# Fitting a nanobody to a bacterial nucleotidyltransferase domain

The surface this nanobody covers runs across a β-strand and the neighbouring helices and loops of its target, a bacterial nucleotidyltransferase domain-containing protein. It mixes phenylalanines, prolines and other nonpolar residues with several acidic side chains.

Target sequence: MTDRDRDIARQFKAVIERCGVPVVKLILYGSRARGDATDESDLDLMVVLESADPDFDEAVERVAWQVGFDSGIVVSTVVFTRDELEKSPLRCSPFVNTVQREGIAV

Starting nanobody: EVQLVESGGGQVETGGSLRLSCQASGSNFSRYKLAWFRQRPGKEREFVATIIGPRGITTYGSSVKGRFTISRDNAKSTVYLQMNSLKPEDTAVYYCYAHRYLDYSWGQGTQVTVSS

Predicted structure:
Amino acid sequence: MTDRDRDIARQFKAVIERCGVPVVKLILYGSRARGDATDESDLDLMVVLESADPDFDEAVERVAWQVGFDSGIVVSTVVFTRDELEKSPLRCSPFVNTVQREGIAV
Amino acid sequence: EVQLVESGGGQVETGGSLRLSCQASGSNFSRYKLAWFRQRPGKEREFVATIIGPRGITTYGSSVKGRFTISRDNAKSTVYLQMNSLKPEDTAVYYCYAHRYLDYSWGQGTQVTVSS
Repeated sequence: MTDRDRDIARQFKAVIERCGVPVVKLILYGSRARGDATDESDLDLMVVLESADPDFDEAVERVAWQVGFDSGIVVSTVVFTRDELEKSPLRCSPFVNTVQREGIAV
Repeated sequence: EVQLVESGGGQVETGGSLRLSCQASGSNFSRYKLAWFRQRPGKEREFVATIIGPRGITTYGSSVKGRFTISRDNAKSTVYLQMNSLKPEDTAVYYCYAHRYLDYSWGQGTQVTVSS
């Protein structure tokens, strides 16, 4: 993860928090977290929320587009609640395990 | 509340293919995280595949990666599991799972039997 990647992720986090989105944590994952990204690679973010609401989903998608546009890269998001990661059947997926293993908290 | 109905199970020979379908009812299908799980005889229910997020990120269990493909058709409110190169150890009841916030559901399951 480069300093630029970290700055973009921090910008994204700050903006969604100002929109009232209840962020528990933001995790950068994928090639930029592993260190094998190219300039064309997506900036992959898992957004972990305290609670869920369609307005939060829309805010996350809107801000991801805007930050990506301003930064010249694609910001790709997936949204989970804390309960989904800790208690749901999806907690056992290789995707969640990989993000927890390789992800970088921002 | 989402309701899920699986179909497409059956008996097939080793090396064969099957395509499972899971029809969802209710609204907001495109917003659900979708997965397939299976329960093999004498085993606990185990993860098979998931498709999540607006870009359709797919992830597979290690025993099926490269042979199975999950996909979704939001217009038909349907998630699919294409199963190729089937093996006897793939014999199981396959369950569709959908999750969005506090709203989640399992299908009733569809039996897949792979004969040698």

The structures and outcomes described here all come from computational prediction, not measurement. Residues are numbered sequentially along each chain, not by an antibody scheme. Each step changes the running best, initially the starting nanobody, and is compared with it. Every change is in the binder.

## Step 1: Ile52→Val/Ile57→Ser

Both isoleucines sit in CDR2 and rest against target Phe95, and Ile52 also meets target Phe80. The variant is predicted to bind much more weakly, so the starting design stays. No reliable complex emerges, perhaps because two smaller side chains, one of them polar, cover those aromatic rings poorly.

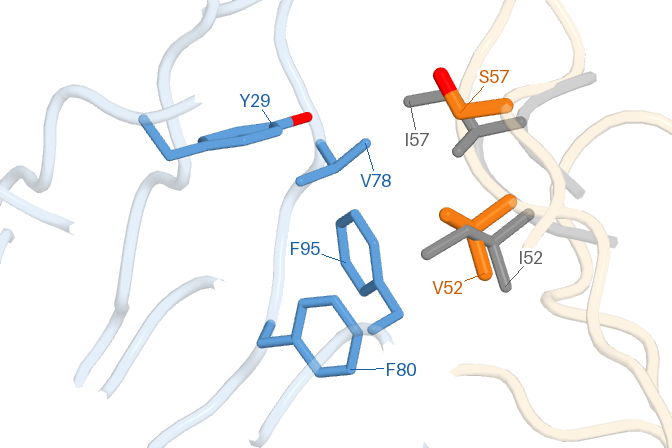
Ile52→Val/Ile57→Ser, with old side chains in gray, new ones in orange, and target Tyr29, Val78, Phe80 and Phe95 in blue. Each close-up shows one of several predicted models, with close polar atoms joined by dashes; the description keeps to bonds found in a majority of the models.

## Step 2: Ile52→Met/Arg100→Tyr/Tyr101→Ala

Binder Ile52 lies on target Phe80 and Phe95. In CDR3, Arg100 grazes target Pro54, while Tyr101 contacts target Ala52, Asp53, Pro54 and Asp57, hydrogen bonding to Asp57 and the Asp53 backbone. This design is predicted to bind much more tightly and becomes the running best.

Met52 keeps both phenylalanines and adds target Val78. Tyr100 takes over contact with target Pro54 and the bond to Asp57, leaving Ala101 brushing target Ala52. Binder Arg31 gains target Pro54 and a salt bridge to Asp57, and the binder's own Pro54 meets target Glu61. Fuller nonpolar coverage and the relocated tyrosine may both contribute.

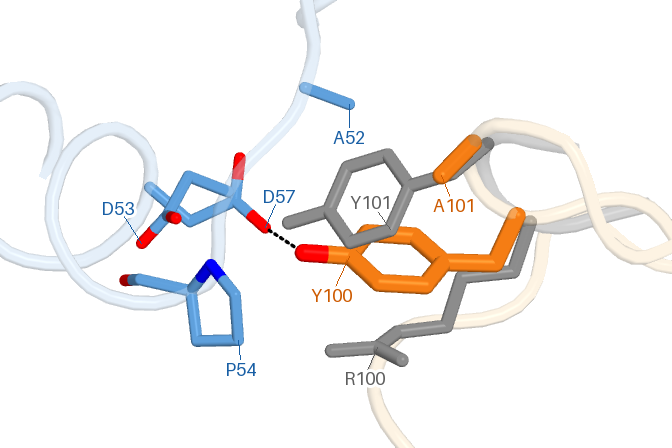
Arg100→Tyr/Tyr101→Ala beside target Ala52, Asp53, Pro54 and Asp57.

## Step 3: Arg31→Tyr/Arg55→Ser/His99→Lys

Arg31 in CDR1 and Arg55 in CDR2 form salt bridges to target Asp57 and Asp42 respectively, while His99 in CDR3 leans on target Glu84. Predicted binding is far weaker, and the nanobody cannot be placed with confidence. Removing two arginines that face acidic residues is a plausible cause.

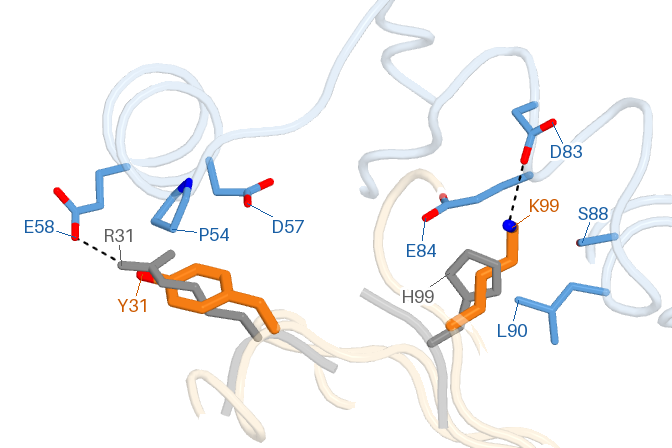
Arg31→Tyr/His99→Lys with target Pro54, Asp57 and Glu84.

## Step 4: Ile57→Thr/Thr59→Ile/Tyr100→Thr

Binder Ile57 skims target Tyr29, Phe95 and the strand from Ser76 to Val78. Thr59, also in CDR2, sits on target Pro94 and Phe95, and Tyr100 bonds to target Asp57. The result is predicted to bind much more weakly, with no dependable arrangement. Threonine probably cannot reach as far as the tyrosine did, though the CDR2 changes may also matter.

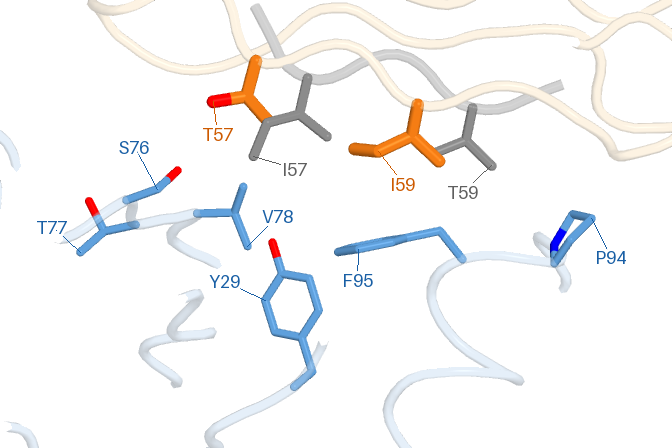
Ile57→Thr/Thr59→Ile near target Ser76, Val78, Pro94 and Phe95.

## Step 5: Pro54→Tyr/Tyr100→Phe

The binder's Pro54, in CDR2, touches target Glu61, and its Tyr100 engages target Pro54 and Asp57. With both replaced, the nanobody is predicted to bind more weakly. Tyr54 keeps the Glu61 contact and bonds to the target's Val75 backbone. Phe100 still meets target Pro54 but has no hydroxyl for Asp57. Losing that bond, or proline's rigidity, may outweigh the gain.

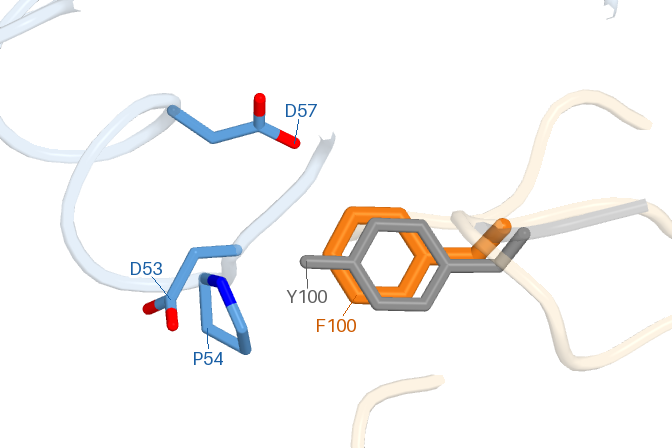
Tyr100→Phe beside target Asp53, Pro54 and Asp57.

## Step 6: Arg55→His/Ile57→Gln/Tyr97→Leu

Binder Arg55 contacts target Asp42 and Ser76, Ile57 skims the strand, and Tyr97 in CDR3 covers target Pro89 and Leu90. This combination is predicted to bind far more weakly. Gln57 adds a hydrogen bond to target Ser76, but His55 retains only Ser76 and Leu97 only Pro89. Binder Arg31 also loses its salt bridge. The new bond seems poor compensation for lost charge pairing and nonpolar contact.

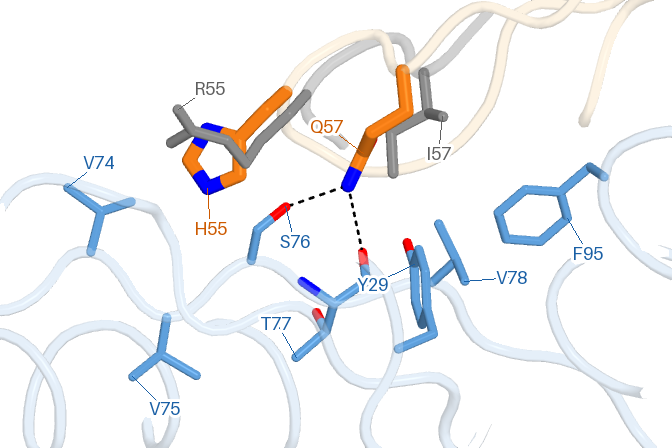
Arg55→His/Ile57→Gln along target Val74 to Val78.

## Step 7: Arg31→Leu/Arg55→Phe/Thr59→Tyr

The two arginines pair with target Asp57 and Asp42, and Thr59 rests on target Pro94 and Phe95. Weaker binding is predicted. All three replacements stay on the target: Leu31 at Pro54 and Asp57, Phe55 at Val74 and Ser76, and Tyr59 at Pro94 and Phe95. Both salt bridges are gone, however, and nonpolar contact may not fully replace them.

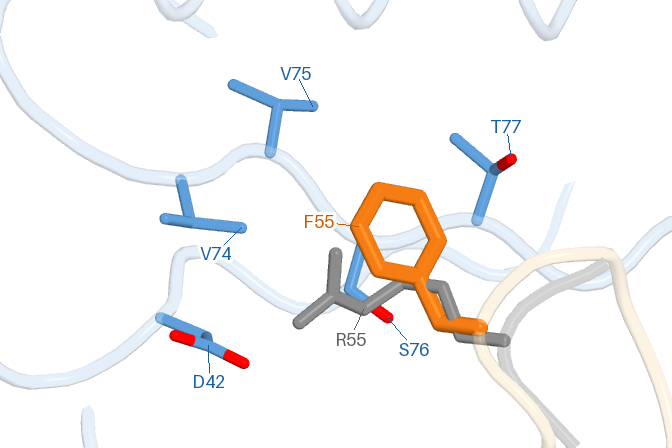
Arg55→Phe with target Asp42, Val74 and Ser76.

## Step 8: Arg31→Tyr/Lys33→Phe

Binder Arg31 meets target Pro54 and Asp57. Its CDR1 neighbour Lys33 lies against target Phe80 and Leu90, bonds to the Val79 backbone and forms a salt bridge with Glu84. The variant is predicted to bind much more weakly, and its placement is uncertain. Phenylalanine can supply neither of the lysine's polar interactions, which is likely part of the cost.

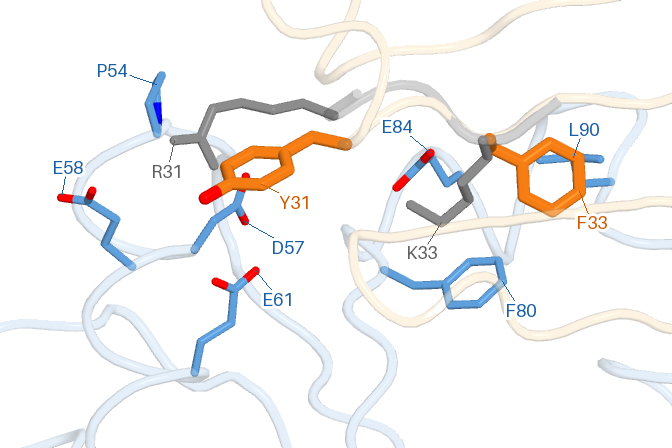
Arg31→Tyr/Lys33→Phe laid onto the earlier design's pose, near target Asp57, Phe80, Glu84 and Leu90.

## Step 9: Lys33→Thr/Arg55→Ile

Binder Lys33 and Arg55 pair with target Glu84 and Asp42 respectively. Predicted binding weakens sharply, leaving no trustworthy complex to inspect. Both replacements are shorter and uncharged, so they probably leave those acids without their partners.

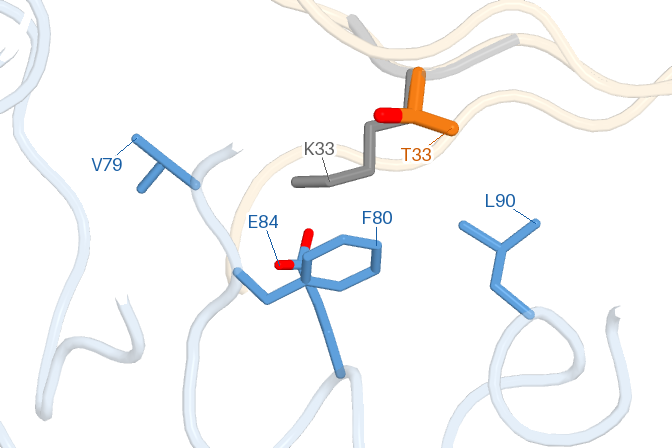
Lys33→Thr among target Val79, Phe80, Glu84 and Leu90.

## Step 10: Ile57→Val/Tyr100→Arg

Binder Ile57 lightly touches the target strand, while Tyr100 contacts target Pro54 and bonds to Asp57. This nanobody is predicted to bind far more weakly and finds no convincing position. The starting design also had Arg100, but with Tyr101 beside it, so having a tyrosine at neither position may be the problem.

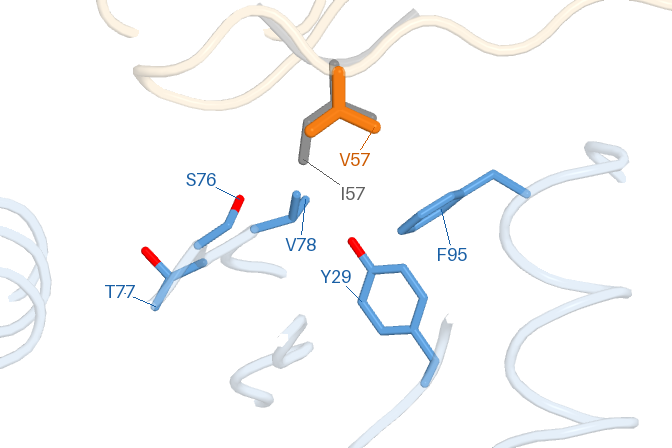
Ile57→Val near target Tyr29, Ser76, Val78 and Phe95.

## Step 11: Pro54→Gln/Tyr97→Asn

Binder Pro54 sits against target Glu61, and Tyr97 against target Pro89 and Leu90. The design is predicted to bind more weakly. Gln54 preserves the Glu61 contact, but Asn97 hardly reaches Pro89. Binder His99 trades target Glu84 for Pro89 and Leu90. A small polar amide is probably a poor substitute for a ring over these nonpolar residues.

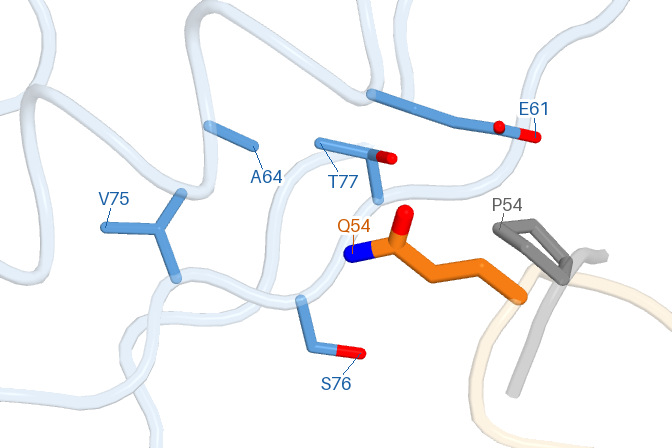
Pro54→Gln beside target Glu61, Ala64 and Val75.

## Step 12: Thr50→Ser/Thr59→Ile/Ala101→Pro

Thr50 in CDR2 and Ala101 in CDR3 make glancing contact with target Leu90 and Ala52 respectively, while Thr59 lies on target Pro94 and Phe95. Much weaker binding is predicted, without a reliable structure. The old contacts do not explain so large a loss, though proline might distort CDR3.

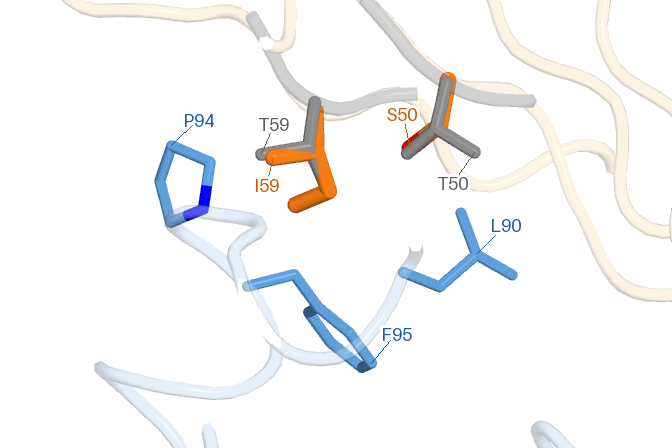
Thr50→Ser/Thr59→Ile with target Leu90, Pro94 and Phe95.

## Step 13: His99→Arg/Tyr100→Arg

Binder His99 touches target Glu84, and Tyr100 engages target Pro54 and Asp57. The variant is predicted to bind more weakly. Arg99 meets target Glu84 and Ser88 and forms a salt bridge with Asp83, while the binder's Ala101 backbone bonds to Glu84. Arg100, however, only grazes the target. The lost tyrosine interactions probably outweigh the additions.

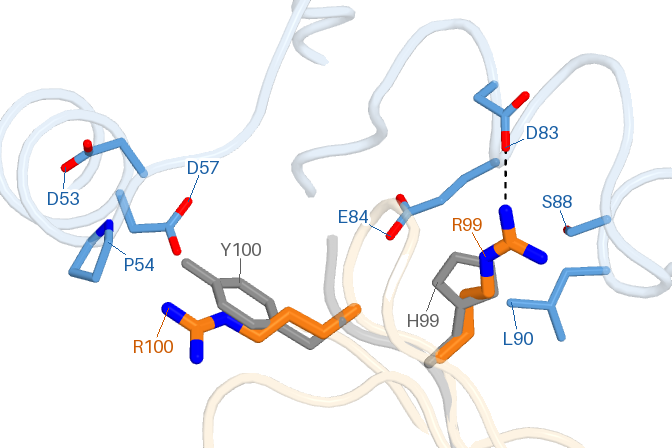
His99→Arg/Tyr100→Arg with target Pro54, Asp57, Asp83, Glu84 and Ser88.

## Step 14: Lys33→Phe/Thr59→Glu/Tyr97→Gly

Binder Lys33 engages target Val79, Phe80, Glu84 and Leu90. Thr59 covers target Pro94 and Phe95, and Tyr97 covers target Pro89 and Leu90. Predicted binding is far weaker, with no well-defined complex. Losing a salt bridge, placing a charge against nonpolar residues and removing the tyrosine ring could each contribute.

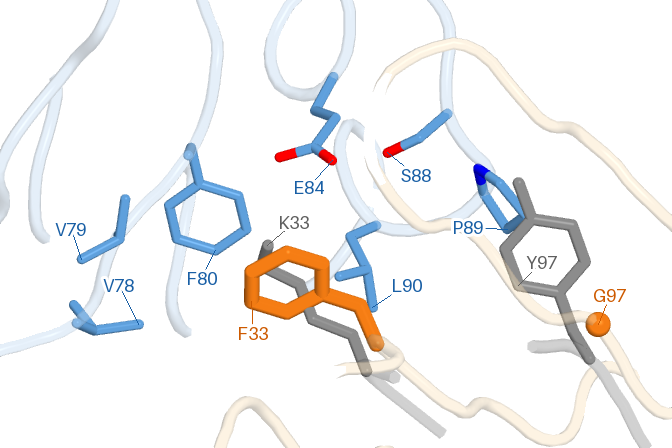
Lys33→Phe/Tyr97→Gly near target Phe80, Glu84, Pro89 and Leu90.

## Step 15: Met52→Leu/His99→Arg

Binder Met52 covers target Val78, Phe80 and Phe95, and His99 rests on target Glu84. This design is predicted to bind more tightly, replacing the step 2 design as the running best.

Leu52 keeps the same partners, perhaps with less flexibility to give up. Arg99 contacts target Glu84 and Ser88, and the binder's Ala101 backbone bonds to Glu84. Binder Tyr100 leaves target Pro54 for Ala52 and adds a bond to the Asp53 backbone, while binder Arg31 loses its salt bridge. A better-seated CDR3 may explain the gain, but neither change was tested alone.

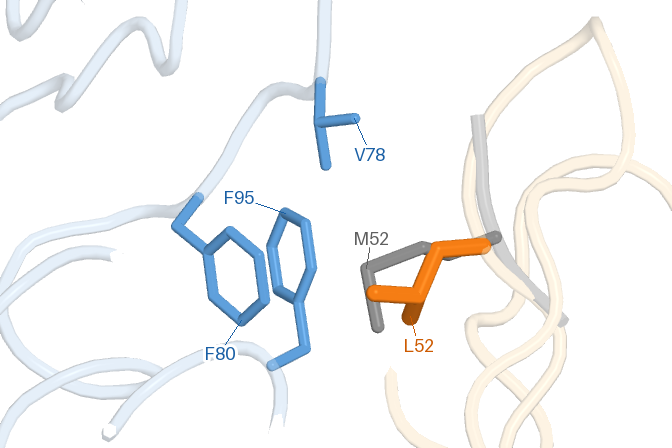
Met52→Leu against target Val78, Phe80 and Phe95.

## Step 16: Arg31→Trp/Arg99→Lys

Binder Arg31 now rests on target Pro54, and Arg99 on target Glu84 and Ser88. The changed nanobody is predicted to bind more weakly. Both replacements keep those contacts, and Lys99 adds target Leu90 and a salt bridge to Asp83. Binder Tyr100, though, loses its bond to target Asp57, an indirect cost that may explain the decline.

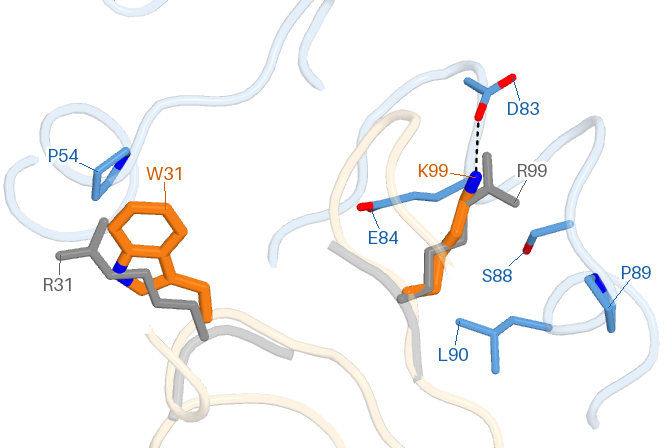
Arg31→Trp/Arg99→Lys with target Pro54, Asp83, Glu84 and Ser88.

## Step 17: Leu52→Ile/Pro54→Glu/Tyr100→Lys

Binder Leu52 covers target Val78, Phe80 and Phe95, binder Pro54 meets target Glu61, and Tyr100 engages target Ala52, Asp53 and Asp57. The result is predicted to bind much more weakly. Ile52 misses Val78, Glu54 puts a negative charge beside Glu61, and Lys100 merely brushes target Glu84. Reduced packing, repulsion and lost hydrogen bonds probably add up.

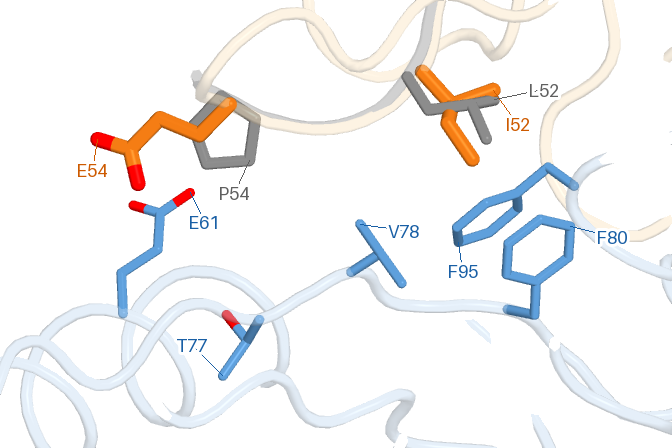
Leu52→Ile/Pro54→Glu near target Glu61, Val78, Phe80 and Phe95.

## The final design

The overall best comes from step 15 and is predicted to bind much more tightly than the start, with a confidently modelled interface. It carries Ile52→Leu/His99→Arg/Arg100→Tyr/Tyr101→Ala.

Final nanobody: EVQLVESGGGQVETGGSLRLSCQASGSNFSRYKLAWFRQRPGKEREFVATILGPRGITTYGSSVKGRFTISRDNAKSTVYLQMNSLKPEDTAVYYCYARYALDYSWGQGTQVTVSS

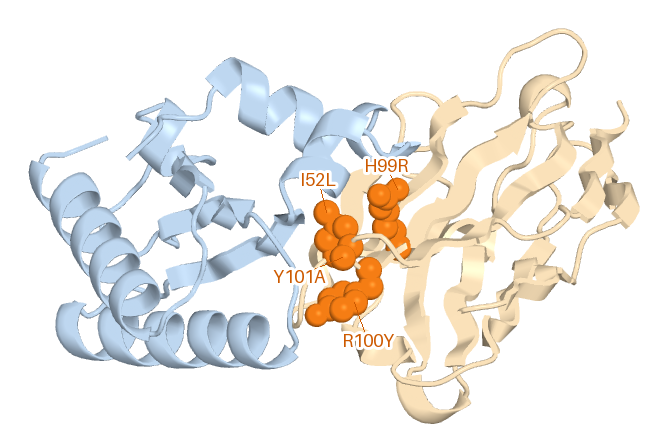
The final complex, with the target pale blue, the binder pale orange and side chains that differ from the start as orange spheres.

## What this target wants

The predictions favor nonpolar coverage combined with well-placed polar groups. Every step combined changes, so preferences at single positions remain inferences.

At binder position 52, they favor leucine or methionine, which reach target Val78 as well as Phe80 and Phe95. Target Pro89 and Leu90 suit a broad ring such as binder Tyr97, with framework Phe37 and Trp106 also meeting Pro89. Binder Phe47 and Thr59 cover the target around Pro94.

At binder position 100, the predictions favor tyrosine, which offers a ring and hydrogen bonds to target Asp57 and the Asp53 backbone. Position 33 suits lysine, with a nonpolar stem and a charged tip for target Glu84 and the Val79 backbone. Binder Arg99 fits against target Glu84 and Ser88, and the best design retains Arg31 and Arg55 on this acidic surface.

The predictions argue against an acid facing target Glu61, small side chains at binder position 97, and giving up binder Lys33 or Tyr100. Binder Ile57 also deserves caution: despite its light contacts, every variant that replaced it is predicted to bind much more weakly. New salt bridges and hydrogen bonds appear in several designs with weaker predicted binding, so each added contact needs weighing against what is lost elsewhere.